The target was the PTS system IIA component (Fru family) from Bacillota.

Target sequence: MISRKLIFIRQSFQNRLAVIDFIAAMADKAGMLHDQQKFIATVLDREADISTSIGYGIAIPHGKTDAVKEAFIAYVNVKEAFEWDNITKDRVKAIFLIGVPEKHTNKLHLKAISEISKKLINNSFREELFRCQTEKEAFKLLNSINKKL

Starting minibinder sequence: GKEEALEELLKGLESGKLKIVSVQIGDGKWVEYKVDLSDPDSAYDALYKVARLLFANEEEDSVTIRMEFEEDQ

This is the structural model for those sequences.
Amino acid sequence: MISRKLIFIRQSFQNRLAVIDFIAAMADKAGMLHDQQKFIATVLDREADISTSIGYGIAIPHGKTDAVKEAFIAYVNVKEAFEWDNITKDRVKAIFLIGVPEKHTNKLHLKAISEISKKLINNSFREELFRCQTEKEAFKLLNSINKKL
Amino acid sequence: GKEEALEELLKGLESGKLKIVSVQIGDGKWVEYKVDLSDPDSAYDALYKVARLLFANEEEDSVTIRMEFEEDQ
Repeated sequence: MISRKLIFIRQSFQNRLAVIDFIAAMADKAGMLHDQQKFIATVLDREADISTSIGYGIAIPHGKTDAVKEAFIAYVNVKEAFEWDNITKDRVKAIFLIGVPEKHTNKLHLKAISEISKKLINNSFREELFRCQTEKEAFKLLNSINKKL
Repeated sequence: GKEEALEELLKGLESGKLKIVSVQIGDGKWVEYKVDLSDPDSAYDALYKVARLLFANEEEDSVTIRMEFEEDQ
């Protein structure tokens, strides 16, 4: 689910919409989406229900929709933390965007969120990930999550 | 610890029968979350709520998780 082509390091974004728009465009270019705008809308609708910021500068937005062709996890880190949502005012610098096809019958989506959270609760792993300067370095760390999926 | 609590929560959510998850950080108060697995969004909400609680309490490694399930019927 995590691939190097959907890892983006040292980016800059002003807000949650900007980073979701960016990742959706990249996922579409990578052939992961049937409908880019529908995917974006699904992710934003979920964010309206409950913030996907989990702390330590991390957000895990997600969408399960028939607009997703192939399941993926994209990772973005940013040079400067930004405000994720207006209610919590949480600032984030690391974003995992999960896209899953509507027709999936397993609980892959829930497992992906859980496995990401389990890795990032570990301070050593989190700090090592945040120190990454390149997509290659980040992929080496994040690929351990793929083995659990 | 926290990783184990997340693992146990996932197993509970996957059972399809989880109704309540309760979490205690250290010797603090229990925090209780109701779950309605007839709504698939409820499972995601529970996972995010528990994850946020665990992440908010960085300095405390001691975590107890307790789950209540529907009866086998």

All structures and effects described here were predicted by a model, and none was tested experimentally.

The first candidate put L6W and E7Y into helix 1 of the starting binder, which served as the initial reference. L6 had rested against target S117 and K118, while E7 formed a salt bridge with that lysine near target E115. On a quick pass, the pair seemed to hurt predicted binding badly. The model could no longer place the binder reliably, so crowding and loss of the charge pair were only possible explanations. The reference stood.

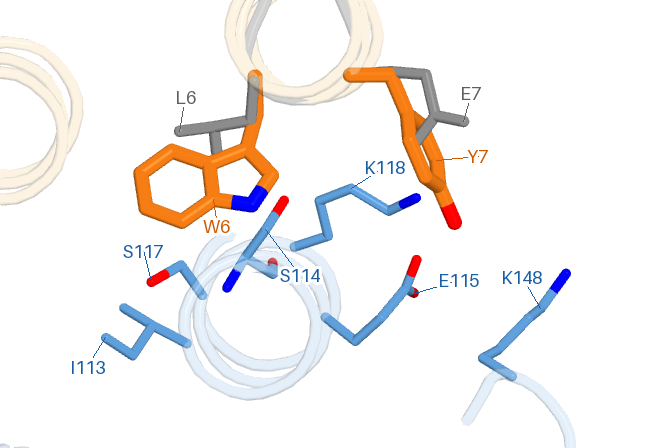
L6W and E7Y, laid onto the earlier pose near target E115, S117 and K118, with old side chains gray, new ones orange and target residues blue. Here and below, any dashes link polar atoms that lie close in one sampled model; the text goes by what most predictions agree on, which may be fewer bonds.

The next candidate combined E3Y with Y48N. E3 had only grazed target K118, I121 and N122, whereas Y48, on helix 2, lay among target T52, I54, I60, H62 and I113 and hydrogen-bonded to the I60 backbone. So mutated, the binder was predicted to bind much less readily and was dropped. Y3 leaned on target K118, but N48 offered only a hydrogen bond to the target S51 backbone. Emptying the ring's largely nonpolar pocket was the likelier cause.

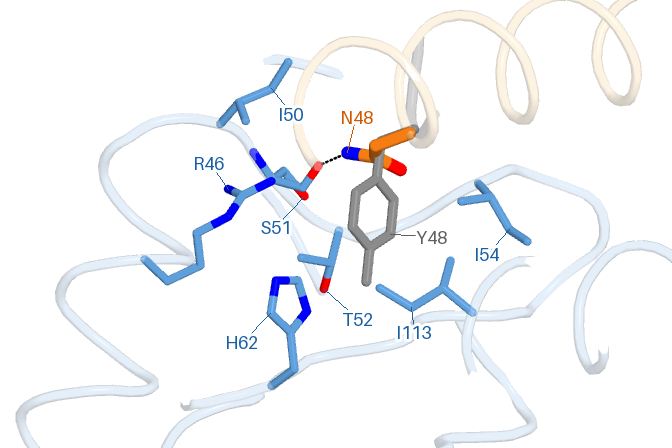
Y48N among target S51, T52, I54, H62 and I113.

L10I and E14D changed helix 1, where L10 had touched target L110 and K111, and E14 target K107. The model indicated impaired binding, and neither was kept. I10 retained target L110 but exchanged K111 for S114, and D14 hardly reached target K107. Binder F55 also lost its backbone hydrogen bond to target Y56. Branching nearer the backbone, or the shorter acid, may have fitted this edge less well.

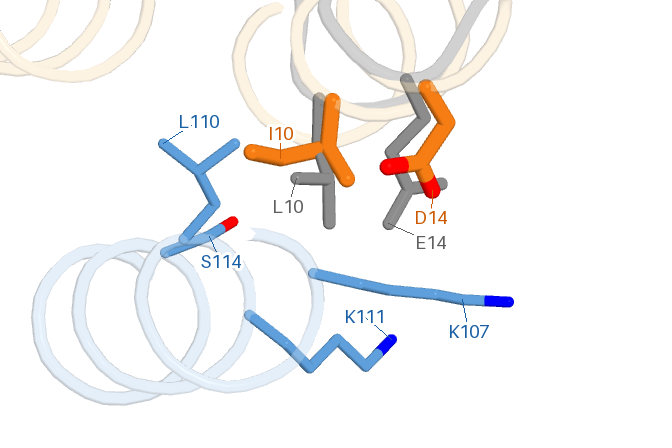
L10I and E14D facing target K107, L110, K111 and S114.

E3K, E7D and D45N came together. E3 had made only glancing contact, E7 paired with target K118, and D45 paired with target R46 while touching I50. The predicted consequence was strengthened binding, and this candidate became the reference. K3 lay along target K118 and I121, D7 kept the salt bridge, and N45 hydrogen-bonded to both target R46 and D49. An amide can both donate and accept hydrogen bonds, which plausibly suited those opposite charges, although no mutation was tested alone.

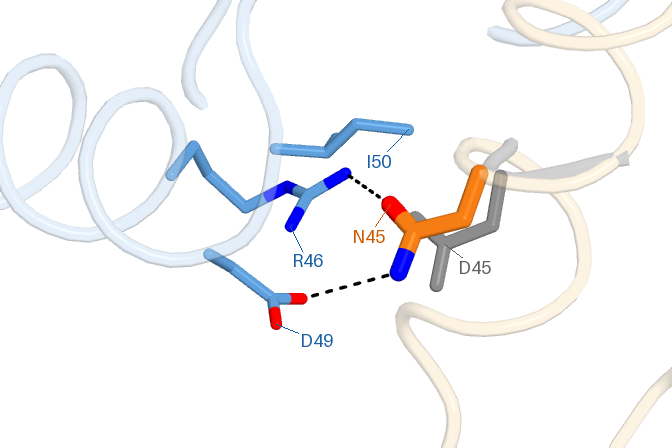
D45N beside target R46, D49 and I50.

L54M and E58D altered the end of helix 2 and the following loop. L54 had contacted target I121, while E58 lay against target Y56, hydrogen-bonded to it and formed a salt bridge with target R126. Predicted binding moved downward, leaving the reference in place. D58 preserved the glutamate's interactions, but M54 scarcely met target I121 and binder F55 lost target S117. Looser packing was a plausible cause.

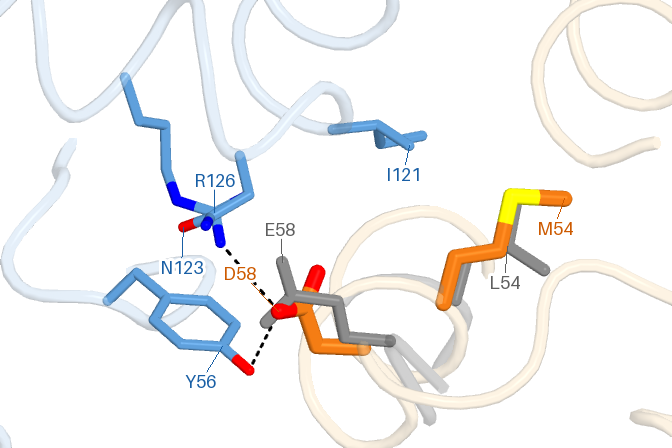
E58D and L54M near target Y56, I121, N123 and R126.

Y44I and N45Y changed neighbors on helix 2. Y44 had touched target H62, N106, H109, L110 and I113, hydrogen-bonding to N106 and H109, and N45 had linked target R46 and D49. At first look the pair seemed neutral for predicted binding, so the reference stayed. I44 retained target H109 and L110, while Y45 lay against target D49 and I50 and hydrogen-bonded to the aspartate. Either gains offset losses, or the tyrosine at 44 mattered less than its contacts suggested.

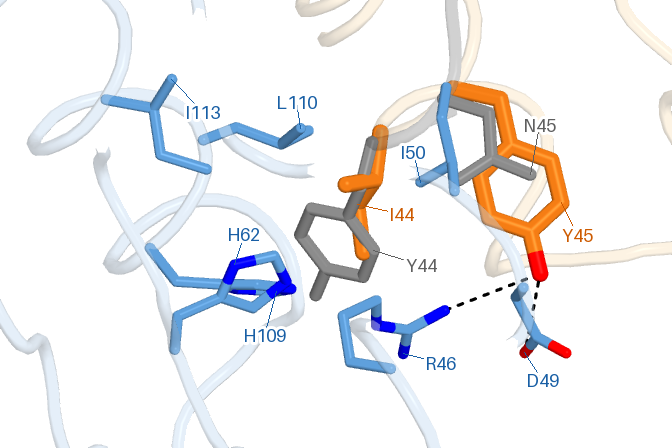
Y44I and N45Y with target R46, D49, I50, H109 and L110.

Another candidate carried L47I and E58K. L47 had sat against target L110 and I113, and E58 engaged target Y56 and R126. With these mutations the binder was expected to bind less readily, and it was set aside. I47 kept the same partners, but K58 only rested on target Y56, without the hydrogen bond or salt bridge. Binder N45 also lost its bond to target R46. A positive charge near target R126 probably contributed.

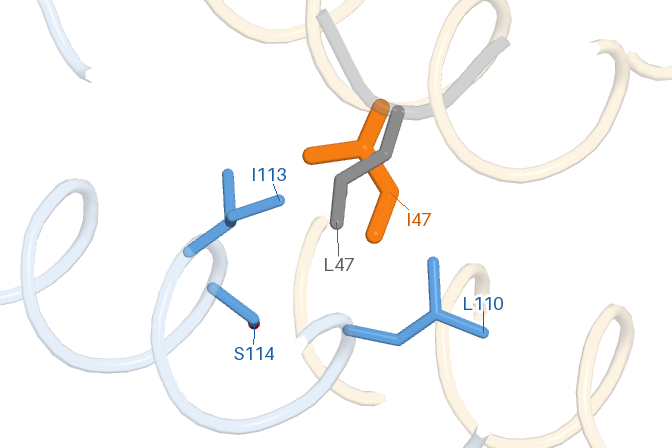
L47I against target L110, I113 and S114.

L13P and E58R replaced a helix 1 leucine touching target L110 and the loop glutamate held by target Y56 and R126. The model returned severely impaired binding, and both were discarded. The binder shifted on the target, with P13 just brushing target L110 and R58 finding no stable partner. Proline may have distorted the helix, and the new arginine may have been repelled by target R126.

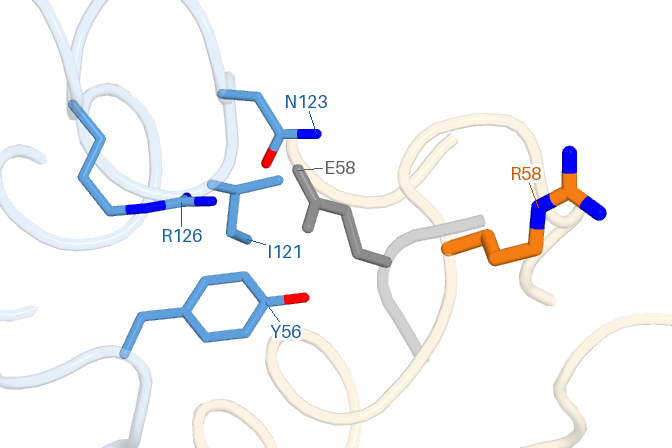
E58R near target Y56, N123 and R126.

Y44F was paired with R52L. Y44 had hydrogen-bonded to target N106 and H109, while R52 bonded to the target S53 backbone and formed a salt bridge with target D90. The computed consequence was greatly weakened binding, so the reference held. No dependable pose emerged from which to read contacts. Both mutations removed hydrogen-bonding groups, but the earlier tolerance of isoleucine at 44 cast more suspicion on R52L.

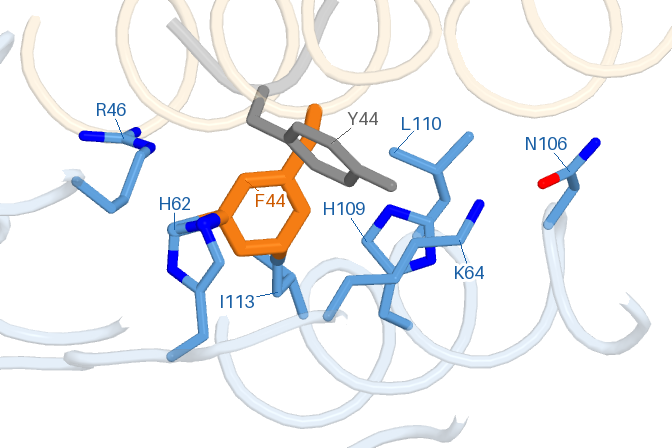
Y44F with target H62, N106, H109 and L110.

K2Y and L6Y placed aromatic rings early in helix 1, where K2 had touched target I121 and L6 target S117 and K118. The direction for predicted binding was sharply downward, and neither was retained. Y2 kept target I121, and Y6 added target S114 and a hydrogen bond to S117. However, binder D7 no longer packed against target K118, nor binder L13 against target L110. The rings may have disturbed how the helix sat, though the contacts did not explain so large a drop.

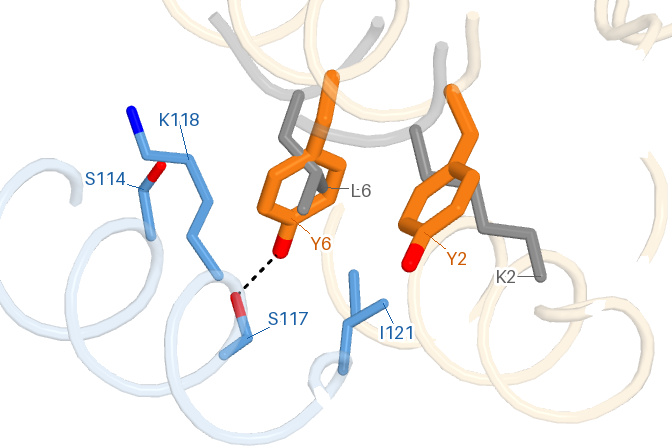
L6Y and K2Y alongside target S114, S117, K118 and I121.

D41W, A43F and R52H all fell on helix 2. D41 had paired with target R46 near D49, A43 skimmed target L110, and R52 reached target S53 and D90. A quick assessment suggested serious harm to predicted binding, and the candidate was rejected. Its placement was too uncertain to assign new contacts. Added bulk at the start of the helix or the loss of salt bridges could have been responsible.

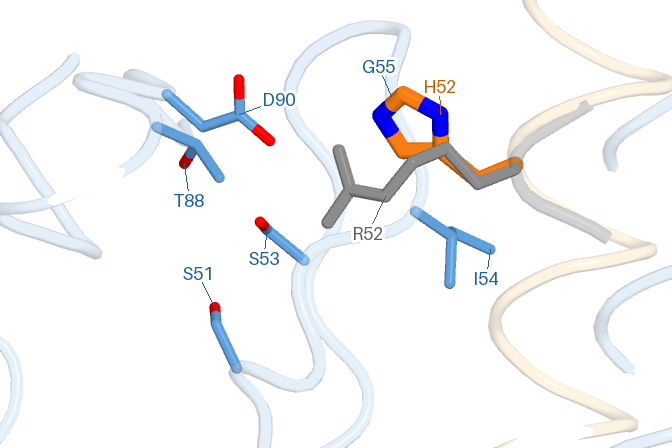
R52H near target S51, S53, I54 and D90.

A51I and R52K came next. A51 had hardly reached target I54 and S117, beside the arginine that engaged the target S53 backbone and D90. The resulting binder was predicted to bind far more readily and became the reference. I51 packed against target I54 and S117, while K52 lay along target I54 and hydrogen-bonded to the S51 backbone, giving up the salt bridge. Together they probably filled spare room around that target isoleucine while preserving a polar anchor.

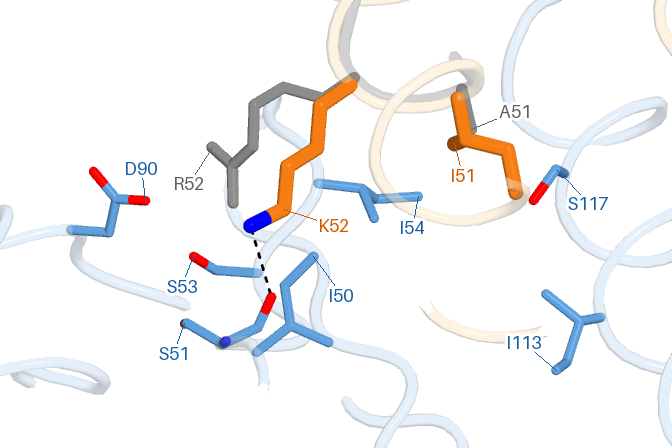
R52K and A51I with target S51, S53, I54, D90 and S117.

L10Q, I51M and L54R changed nonpolar positions on both helices. L10 had met target L110 and K111, I51 target I54 and S117, and L54 target I121. Model output showed heavily impaired binding, and the reference was kept. Q10 hydrogen-bonded to target S114 and K118 but left target L110, M51 added target I113, and R54 made no lasting contact. The new polar bonds apparently did not repay the lost leucine packing.

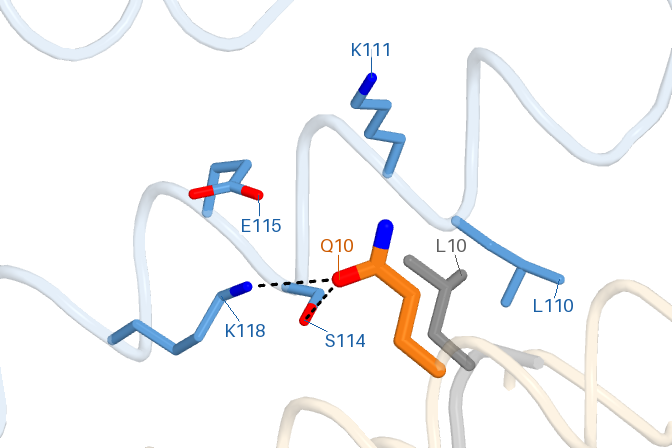
L10Q among target L110, K111, S114 and K118.

L13Y accompanied F55V. L13 had touched target L110, and F55 had spread across target I54, Y56, S117, L120 and I121. The modelled consequence was much weaker binding, so neither went forward. Y13 still touched target L110. V55 kept target I54 and Y56, including the backbone hydrogen bond, but lost S117, L120 and I121. Valine was probably too short to span the gap between the target's loop and helix.

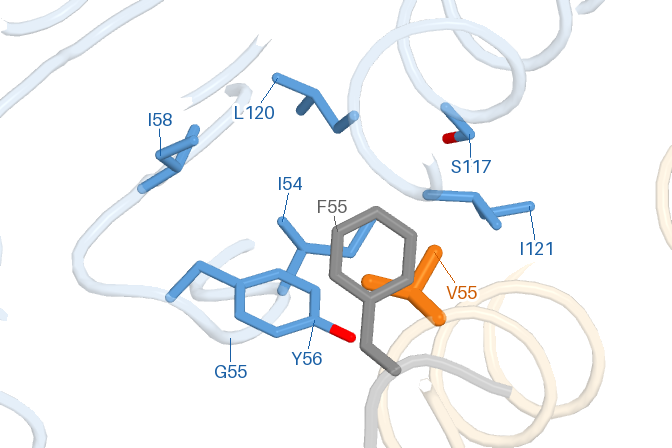
F55V with target I54, Y56, S117, L120 and I121.

Y44N, K49I and E58W were tried together. Y44 had occupied the patch around target H62, N106 and H109, K49 touched target I50, and E58 hydrogen-bonded to target Y56. In sum, predicted binding went down, and the reference was unchanged. N44 bonded to target R46 and H62, I49 kept target I50, and W58 lay against target Y56 and N123. Neither binder residue 58 nor the F55 backbone now hydrogen-bonded to target Y56, which may explain the decline.

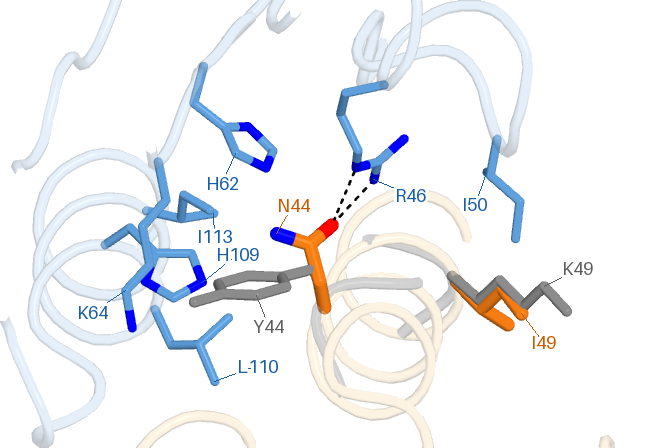
Y44N and K49I near target R46, I50, H62 and L110.

K3E and D7E restored starting residues alongside F55M. K3 had touched target K118 and I121, D7 paired with target K118, and F55 stretched from target I54 to I121. On a first reading the set seemed to hurt predicted binding, and it was not adopted. E3 lost target I121, E7 kept the salt bridge, and M55 retained the ring's partners except target S117. Binder L54 also left target I121, so thinner packing there was a possible cause.

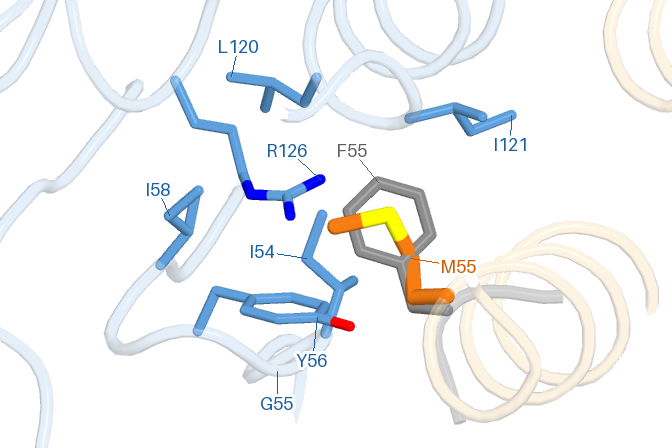
F55M among target I54, Y56, L120 and I121.

D7E was then combined with Y44S. D7 had paired with target K118 close to the like charge of E115, and Y44 had packed broadly while bonding to target N106 and H109. This binder was expected to bind more readily and became the reference. E7 kept the salt bridge without the close approach to target E115, and S44 hydrogen-bonded to target R46. Binder L6, L10 and A43 gained contact with target S117, S114 and L110, respectively. Removing the ring may have let the helices settle closer, though eased repulsion could also have helped.

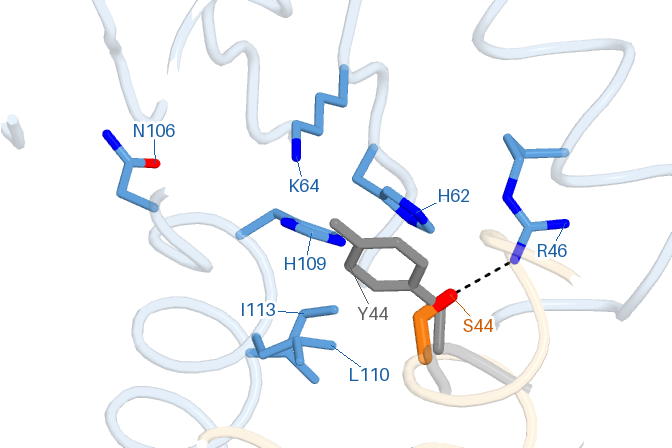
Y44S with target R46, H62, N106 and H109.

L13K, D41I and E58L made up another candidate. L13 by now only grazed target K107 and L110, D41 paired with target R46, and E58 bonded to target Y56 and R126. The model predicted greatly impaired binding, and the reference remained. K13 found no consistent partner, I41 rested on target R46, and L58 on target Y56 and I121. Nonpolar contact was probably a poor substitute for the salt bridges at both ends of helix 2.

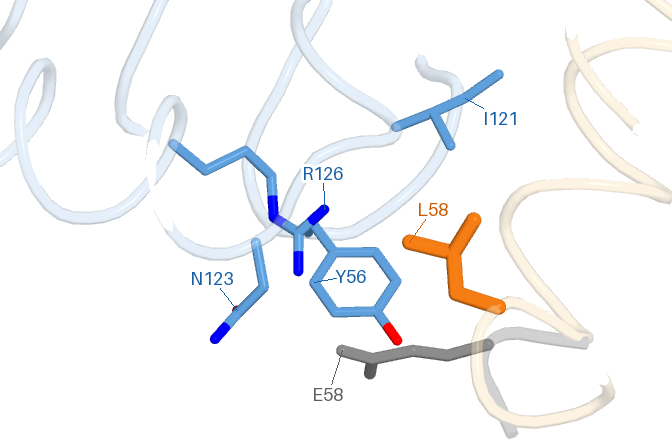
E58L beside target Y56, I121, N123 and R126.

The best design overall was the reference established by D7E and Y44S: GKKEALEELLKGLESGKLKIVSVQIGDGKWVEYKVDLSDPDSASNALYKVIKLLFANEEEDSVTIRMEFEEDQ

It differed from the start by E3K, Y44S, D45N, A51I and R52K, with position 7 back at glutamate. Its predicted binding was far better than that of the starting binder, and its interface was modelled with confidence.

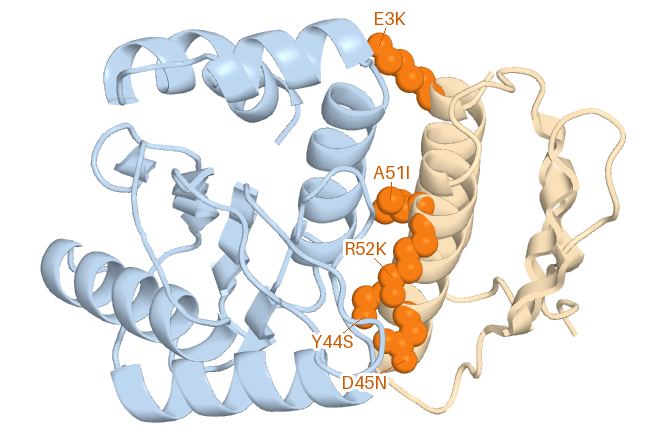
The whole final complex, with the target pale blue, the binder pale orange and side chains that differ from the start as orange spheres.

The predictions favored an interface carried by helix 2, although mutations always came in groups and preferences at single positions remained inferences. Binder Y48 suited the pocket around target I60, H62 and I113, and F55 bridged target I54 and Y56 to L120 and I121. Around these rings, the model favored leucines at binder positions 47 and 54, isoleucine at 51, and a lysine at 52 able to pack while donating a hydrogen bond to the target backbone. On helix 1, it favored leucines at 6 and 10, lysine at 3 beside target I121, and an acid at 7 facing target K118.

At the polar edges, the predictions favored an acid at binder position 41, serine at 44 and an amide at 45 around target R46, along with glutamate at 58 for target Y56 and R126. A large ring at 44 appeared dispensable despite its broad contacts. Predicted binding fell in every candidate that put an aromatic at binder position 6 or proline at 13, replaced the ring at 48 or 55, made 41 nonpolar, put leucine or histidine at 52, or gave up E58.